Biochemist: The surface in question is a sheet of strands with the loops beside them. It offers the binder oily side chains, a glycine-rich stretch and several acidic residues. It belongs to a DUF2147 domain-containing protein from Rhodomicrobium, and the binder is a 64-residue helical miniprotein.
Target sequence: MKVFHLAAVAGLLIAGPAFAQPKSAAPKPAPAAPAAPAVPSVLGEWLVEDGTAQVRVVSCADGVWGIISWTKGEPGVDSKNPDPAKQTRSVLGMPILLGMKPSADKPGRFDGEVYNAEEGDNYISHISLSSPDVLRIEGCVLGGWICGGQDWTRVNTPPQKGALTDQAVCSELPR
Starting binder sequence: MYSEEERELHRELREAFKKKSFREVYEEFKKKLEEKDPRKFRLFLRAYPREFRREFWRRMLRRR

A model of the two together, with the target as the first chain:
């Protein structure tokens, strides 16, 4: 006779437990751990030194990228880009820090390239924090021999288009 | 505290950057000076980075 009981009782509806089980995921999450982030990071929103643009720095699977997230005035277009398909794109949303990787030699520094839209060309680049709220960026010529730098200041508010996660930015990046 | 020669070099670099890329300007001055006028080439090696820094970030985002 257990047919009835088993079928009904089998808590079978584990469904009940199933409800709880969705919860079982909850106890785990603490780990967002990448988060040993008590340490300030190069990621986030940055105001360029003269205040005319902001750059959003995100971590993607293929490196750290920076996009123009805001401009003070009309953003203009990337007309000098060597790829004709990119020559009409707005400067807004355009990547300028390209696939930066952790430096082998210097903890906290990232190395890659910066895009100069005035020339349509890439330059060797380094970024690092000079303080929790100041990003040092360098652009270099000649294999990194001659460099010039600038300080960018952290912005604590997200871009107005808000809501895009870093992952969404990474998936939409025009590489 | 730049000498007159050094001030002229800075001005020449600024004018060159208006016409050519940073890489092209470096290679042209190197070709003209490195063997022919080593002393001026050393002044150029001091001047070029300063003018590069001044100009690179000024126009990196193409203002209109």
């Amino acid at each position: 006779m257990k047919v009835f009981h088993l079928a009904a009782v089998a808590g079978l509806l584990i469904a009940g437990p199933a409800f709880a089980q969705p919860k079982s995921a909850a106890p785990k999450p603490a780990p967002a751990a990448p988060a040993a982030p008590a340490v300030p990071s190069v990621l986030g929103e940055w105001l360029v030194e003269d205040g005319t643009a902001q750059v959003r720095v995100v971590s993607c699977a293929d490196g750290v990228w920076g996009i123009i997230s805001w401009t003070k005035g009309e953003p203009g277009v990337d007309s000098k880009n060597p790829d004709p398909a990119k020559q009409t794109r707005s400067v807004l949303g355009m990547p300028i820090l390209l696939g930066m990787k952790p430096s082998a030699d210097k903890p906290g520094r990232f190395d890659g390239e910066v895009y100069n839209a005035e020339e349509g060309d890439n330059y060797i680049s380094h970024i690092s924090l000079s303080s929790p709220d100041v990003l040092r960026i360098e652009g270099c010529v000649l294999g990194g021999w001659i460099c010039g730098g600038q300080d960018w200041t952290r912005v604590n508010t997200p871009p107005q288009k808000g809501a895009l996660t870093d992952q969404a930015v990474c998936s939409e990046l025009p590489r | 505290m730049y000498s007159e020669e050094e001030r002229e070099l800075h001005r020449e670099l600024r004018e060159a950057f208006k016409k050519k890329s940073f890489r092209e300007v470096y290679e042209e001055f190197k070709k003209k000076l490195e063997e022919k006028d080593p002393r001026k080439f050393r002044l150029f090696l001091r001047a070029y980075p300063r003018e590069f820094r001044r100009e690179f970030w000024r126009r990196m985002l193409r203002r209109r």
Everything we discuss, poses and outcomes alike, comes from a structure prediction model; no assay has measured any of it. Where does the starting binder sit?

Structural biologist: Mostly on helix 3. There, binder F52 lies against target G139, C140, V141, C147 and G148, while F56 meets V114, Y123 and G139. W57 covers I137, E138, G149 and Q150, and its side chain hydrogen-bonds to the backbone of G148. From helix 2, R23 forms a salt bridge with target D121. At the binder's C-terminal end, R59 pairs with target E118. This design is our first reference.

Biochemist: Start in the middle of helix 3, with F52->S. A large aromatic becomes a small polar residue. What happens?

Structural biologist: This mutant is expected to be a much weaker binder, so the reference stays. F52 filled a patch made by target G139, C140, V141, C147 and G148. With S52, the model no longer settles on a convincing way to dock. The likely reason is size and polarity: serine is too small and too polar to replace phenylalanine's oily contact.

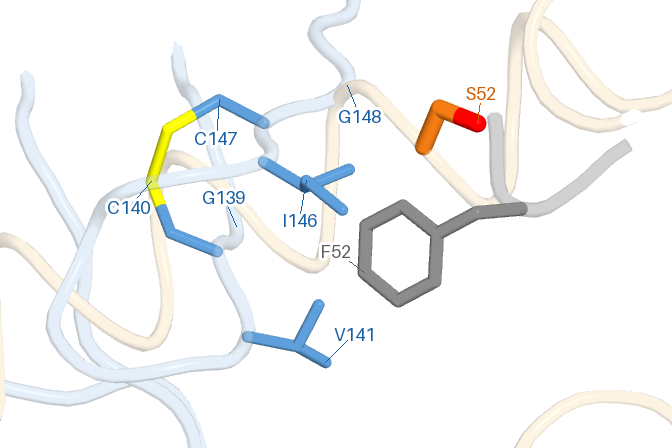
F52->S, with the mutant laid onto the earlier design's pose: old side chain gray, new one orange, and target residues including G139, C140, V141 and C147 in blue. Only one of the repeated predictions is pictured each time, with dashes for its possible hydrogen bonds; the text counts only contacts that most of the models share.

Biochemist: Next is helix 2, with E27->L. An acidic side chain becomes an oily one.

Structural biologist: It is expected to be a weaker binder, and we keep the reference. Neither E27 nor L27 has a steady contact with the target. The differences are next door: F22 loses its backbone hydrogen bond to target E119, and R23 loses its side-chain hydrogen bond to the backbone of N122 and its packing on Y123. The contacts don't show how the edit causes this.

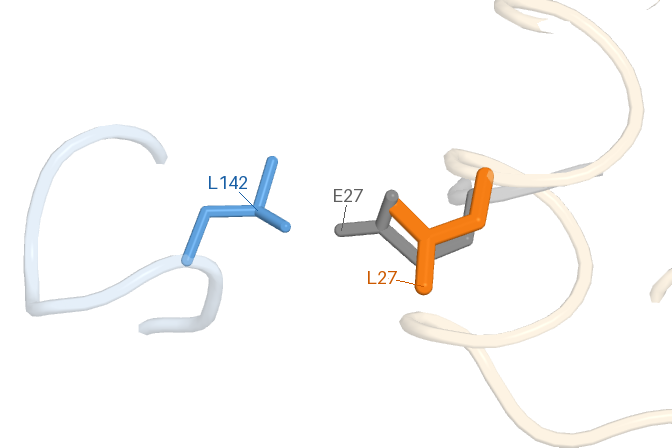
E27->L on helix 2, with target residue L142 drawn.

Biochemist: Now R23->K, also on helix 2. The positive charge stays, but the head group changes.

Structural biologist: That one is expected to be a stronger binder, and it becomes the reference. K23 keeps all that R23 had: the salt bridge with target D121, the hydrogen bond to the backbone of N122 and the packing on Y123. Elsewhere, W57 adds contact with target W152, while R62 gives up its contacts with A117 and the backbone of E118. Retained charge fits the retained salt bridge, but doesn't explain the gain.

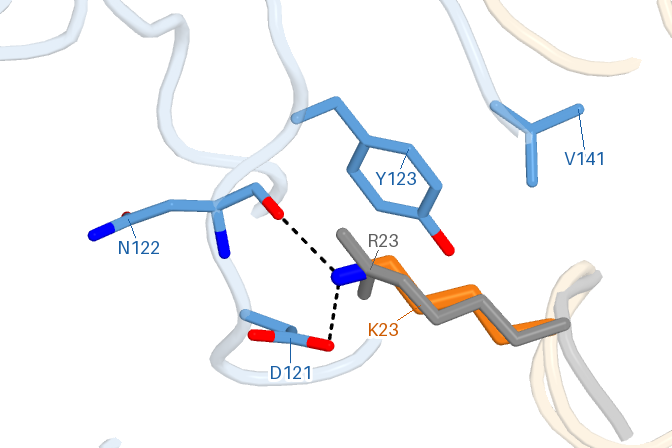
R23->K beside target residues D121, N122, Y123 and V141.

Biochemist: On that K23 background, take four edits at once: F56->H+R62->K+R63->G+R64->W. One is on helix 3 and three are in the C-terminal tail.

Structural biologist: The mutant is expected to be a much weaker binder, so K23 alone remains the reference. The whole pose shifts. F56 had packed on target V114, Y123 and G139; H56 instead meets G148 and G149. W64 finds a new oily pocket around V48, T52, A53, I68 and I96, yet F52 loses G139 and C140. One reading is that the tail's new contacts don't repay what the central aromatics lose, though four edits together can't be untangled.

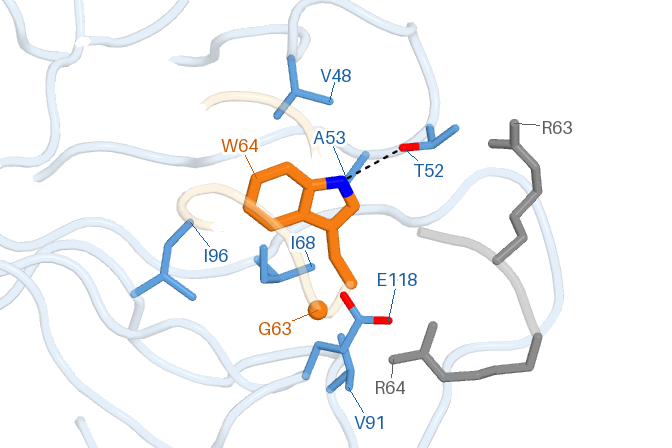
R64->W and R63->G, with the old binder laid onto the new pose, near target residues V48, T52, A53, I68 and I96.

Biochemist: Then W57->V+R64->S, which shrinks a helix 3 aromatic and removes a charge from the tail.

Structural biologist: Again, this is expected to be a much weaker binder, and the reference holds. W57 spans target I137, E138, G149, Q150 and W152 and hydrogen-bonds to the backbone of G148, whereas R64 only grazes E118. The mutant has no dependable docked pose. Valine is smaller and cannot make tryptophan's side-chain hydrogen bond, so W57 is the likelier culprit, but the pair was never separated.

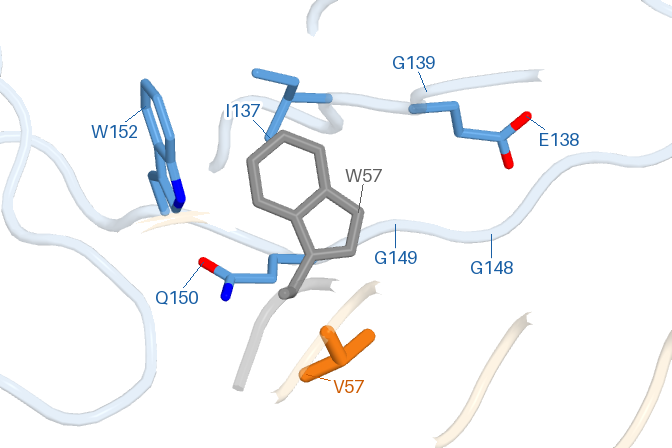
W57->V among target residues I137, E138, G148, G149, Q150 and W152.

Biochemist: Another set of four: S21->D+F22->Y+L61->V+R64->N. These touch the start of helix 2, the end of helix 3 and the tail.

Structural biologist: Expect a much weaker binder here too; the reference is unchanged. Before the edits, S21 packs on target E119, F22 makes a backbone hydrogen bond to E119 and packs on Y123, and L61 rests on I68. Afterwards the model offers no reliable pose. D21 would put a negative charge near acidic E119, which may contribute, but no single edit can be blamed.

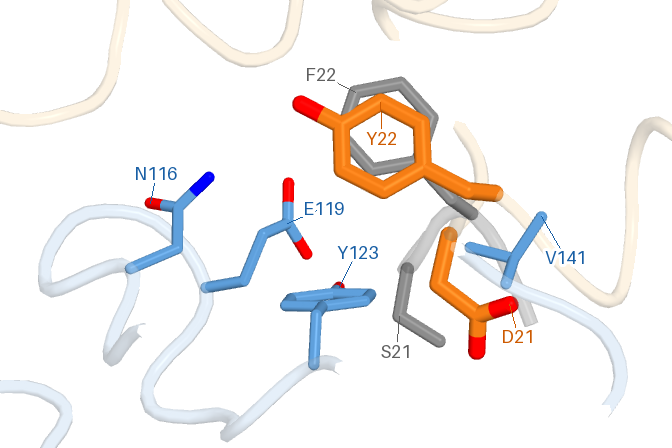
F22->Y and S21->D near target residues N116, E119, Y123 and V141.

Biochemist: What about F56->Y+R64->D? The helix 3 ring gains a hydroxyl, and the tail's charge flips.

Structural biologist: This mutant is expected to be a weaker binder, so we stay with the reference. Y56 still packs on target Y123 and G139 but no longer on V114. D64 loses even the slight touch R64 had with E118. The added polarity at 56 and the acid placed near E118 are both plausible costs, and the pair doesn't say which matters.

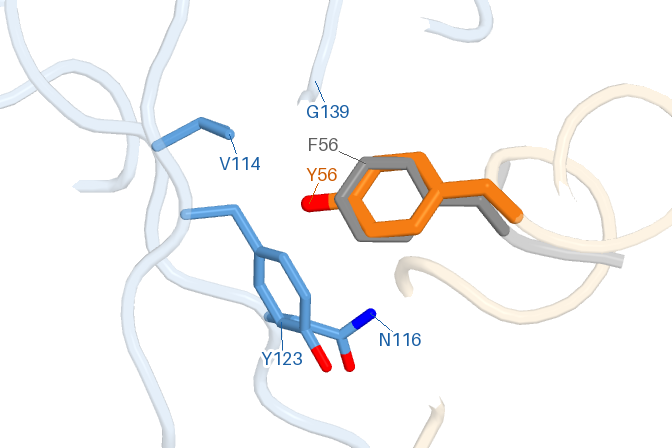
F56->Y beside target residues V114, N116, Y123 and G139.

Biochemist: Near the end of helix 3, M60->L swaps one oily side chain for another.

Structural biologist: It is expected to be a weaker binder, and M60 stays in the reference. The local contacts look no poorer: L60 still packs on target N116 and gains a backbone-to-backbone hydrogen bond with A117, while F56 also reaches N116. S21 does lose its contact with E119, but that is thin evidence. The contacts leave this result largely unexplained.

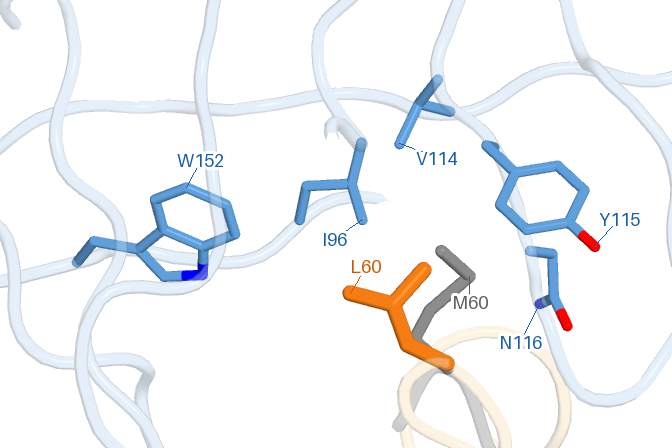
M60->L with target residues I96, V114, Y115, N116 and W152.

Biochemist: Consider S21->Y+Y48->M. A small residue before helix 2 becomes a bulky aromatic, and an aromatic on helix 3 becomes a flexible oily chain.

Structural biologist: Here a much weaker binder is expected, and the reference is kept. S21 packs on target E119 and Y48 on I146; once both change, the docking is no longer predicted with any confidence. Tyrosine may be too bulky where serine sat, but Y48 changed as well, so that is only a possibility.

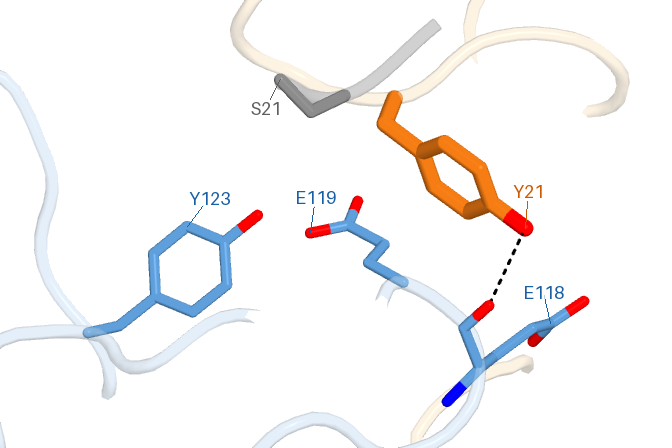
S21->Y near target residues E118, E119 and Y123.

Biochemist: Back to position 60, this time with K36->E+M60->V. The first edit reverses a charge on helix 2; the second shortens an oily side chain.

Structural biologist: The pair is expected to be a stronger binder and becomes the new reference, carrying K23, E36 and V60. Position 36 has no steady target contact before or after. V60 packs on target N116, just as M60 did. The listed contacts don't account for the improvement, and neither edit can claim it.

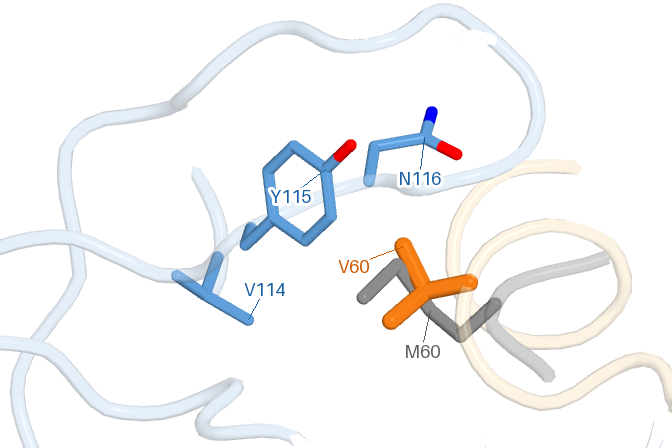
M60->V with target residues V114, Y115 and N116.

Biochemist: With that reference, try K23->R+R54->E. Arginine returns to helix 2, and helix 3 gets a charge reversal.

Structural biologist: It is expected to be a much weaker binder; the reference keeps K23 and R54. K23 had its salt bridge with target D121, its hydrogen bond to the backbone of N122 and its packing on Y123. R54 had no steady contact. The mutant's pose is too uncertain to read, so the contacts can't tell us which edit does the harm.

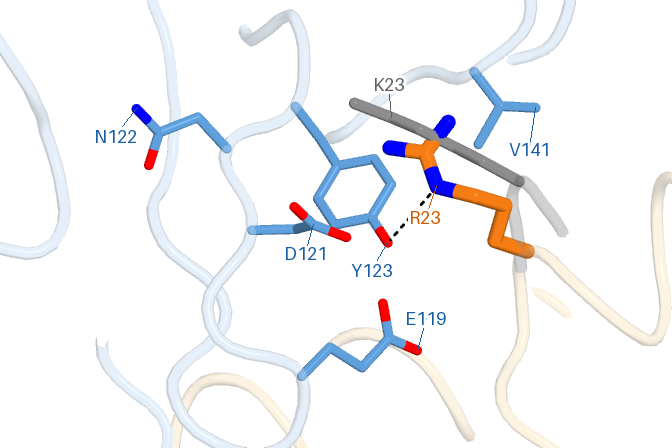
K23->R near target residues E119, D121, N122, Y123 and V141.

Biochemist: E12->L sits on helix 1, away from the interface. Does it matter?

Structural biologist: Apparently so: this is expected to be a weaker binder, and the reference stands. Neither E12 nor L12 steadily touches the target, so interface contacts offer no explanation. An exposed oily residue might disturb the binder itself, but nothing here tests that.

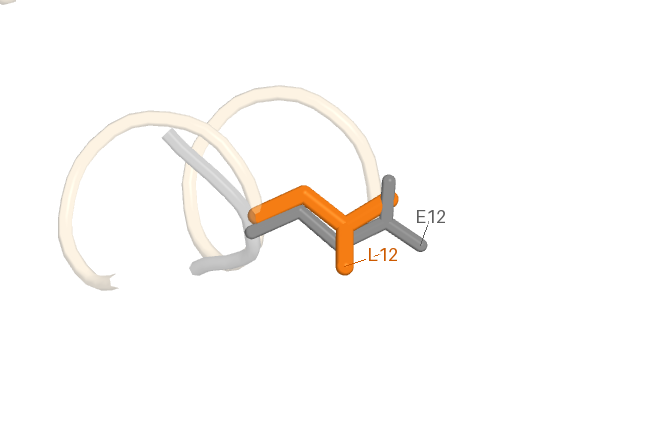
E12->L on helix 1, with no target residue close enough to be drawn.

Biochemist: Now four edits along helix 3: F52->Y+R53->T+R59->E+L61->M.

Structural biologist: The result is expected to be a much weaker binder, so none is carried forward. Y52 gains side-chain hydrogen bonds to the backbone of target G139 and C140 but loses packing on I146. T53 loses R53's hydrogen bond to the backbone of C147. E59 hydrogen-bonds to N116, yet lies close to E119, another negative charge. M61 keeps L61's contacts with V48 and W152, while K23 loses its salt bridge with D121. Charge repulsion at 59 is a reasonable suspect, not an isolated cause.

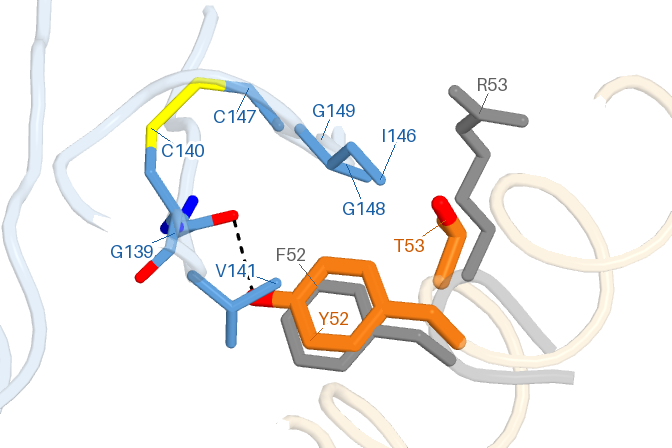
F52->Y and R53->T around target residues G139, C140, V141, I146, C147 and G148.

Biochemist: And L61->F+R64->H, a larger oily group on helix 3 plus a weaker base in the tail?

Structural biologist: This too is expected to be a much weaker binder, and the reference remains. F61 actually touches more of the target, adding A53, V55 and I96 to V48 and W152. But H64 loses R64's salt bridge with target E118, and R62 loses its own with the same residue. The lost charge pairing may outweigh the extra oily contact, though the edits weren't tried apart.

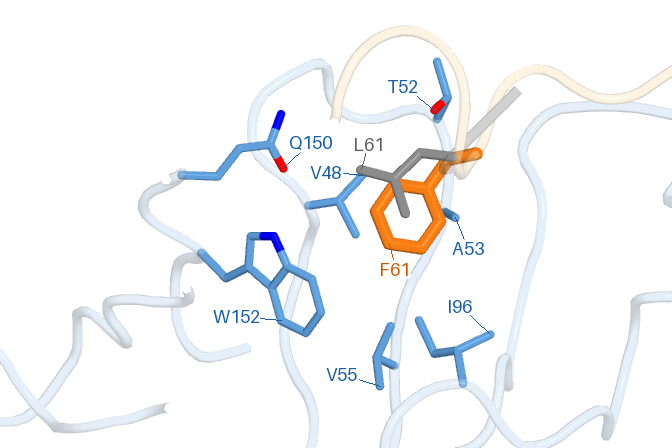
L61->F among target residues V48, T52, A53, V55, I96 and W152.

Biochemist: Let's isolate K23->R, with nothing else changed.

Structural biologist: Alone, it is expected to be a much weaker binder, so K23 stays. The pose moves: R23 has no steady contact, S21 and F22 lose E119, and F41 and R42 turn up against target residues such as L142 and I146. Both side chains are positively charged, so charge alone doesn't explain the shift.

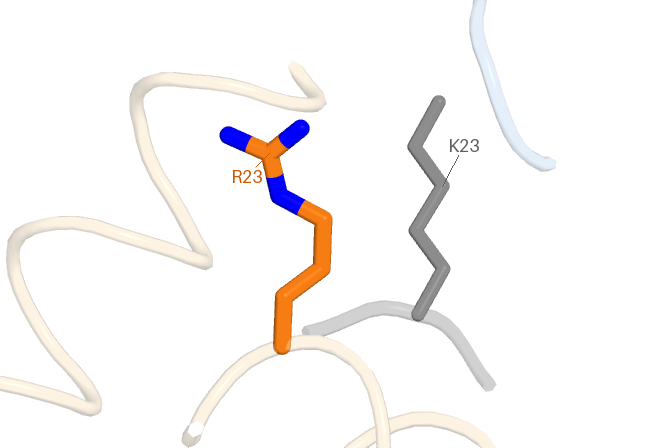
K23->R, with the old binder laid onto the new pose and no target residue close enough to be drawn.

Biochemist: Finally, the same edit in company: K23->R+E28->D+P49->A+R59->S.

Structural biologist: This combination is expected to be a stronger binder, and it becomes the reference. R23 now matches K23's contacts with target D121, N122 and Y123. A49 still packs on I146 as P49 did, and D28, like E28, has no steady contact. S59 hydrogen-bonds to N116, which R59 only grazed, and F22 adds packing on E119. The S59 bond may help, but credit belongs to the group.

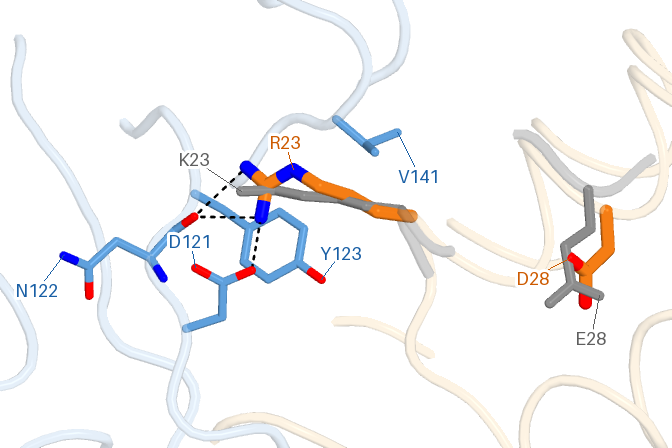
K23->R and E28->D near target residues D121, N122, Y123 and V141.

Biochemist: So which design finishes as the overall best?

Structural biologist: This last one, which is expected to be a much stronger binder than the starting design.
Final binder sequence: MYSEEERELHRELREAFKKKSFREVYEDFKKKLEEEDPRKFRLFLRAYAREFRREFWRSVLRRR

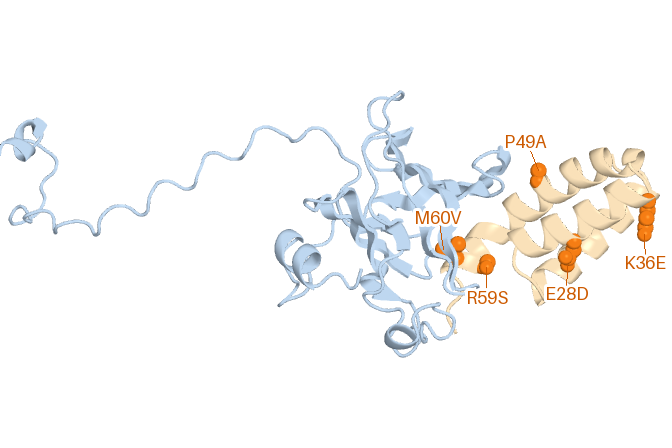
The whole final complex, target pale blue and binder pale orange, with side chains that differ from the start shown as orange spheres.

Biochemist: What, then, does this target want from a binder?

Structural biologist: The predictions favor an aromatic core on helix 3. F52 is the clearest case, since serine alone is heavily penalized. Keeping F56 and W57 is also favored, although their replacements always came with other edits. L61 likewise stays oily; valine, methionine and phenylalanine appeared only in losing groups.

Around that core, the acidic target residues favor positive partners: position 23 for D121 and R64 for E118. Lysine or arginine can serve at 23, but the rest of the sequence decides which. Near E118 and E119, acidic side chains are best avoided, with the caution that D21, E59 and D64 were never tested alone. Small residues suit the N116 area in the final design, with S59 and V60, while leucine at 60 is disfavored.

Last, don't treat positions without contacts as free. Leucine at 12 or 27 is predicted to weaken binding, even though neither residue steadily touches the target.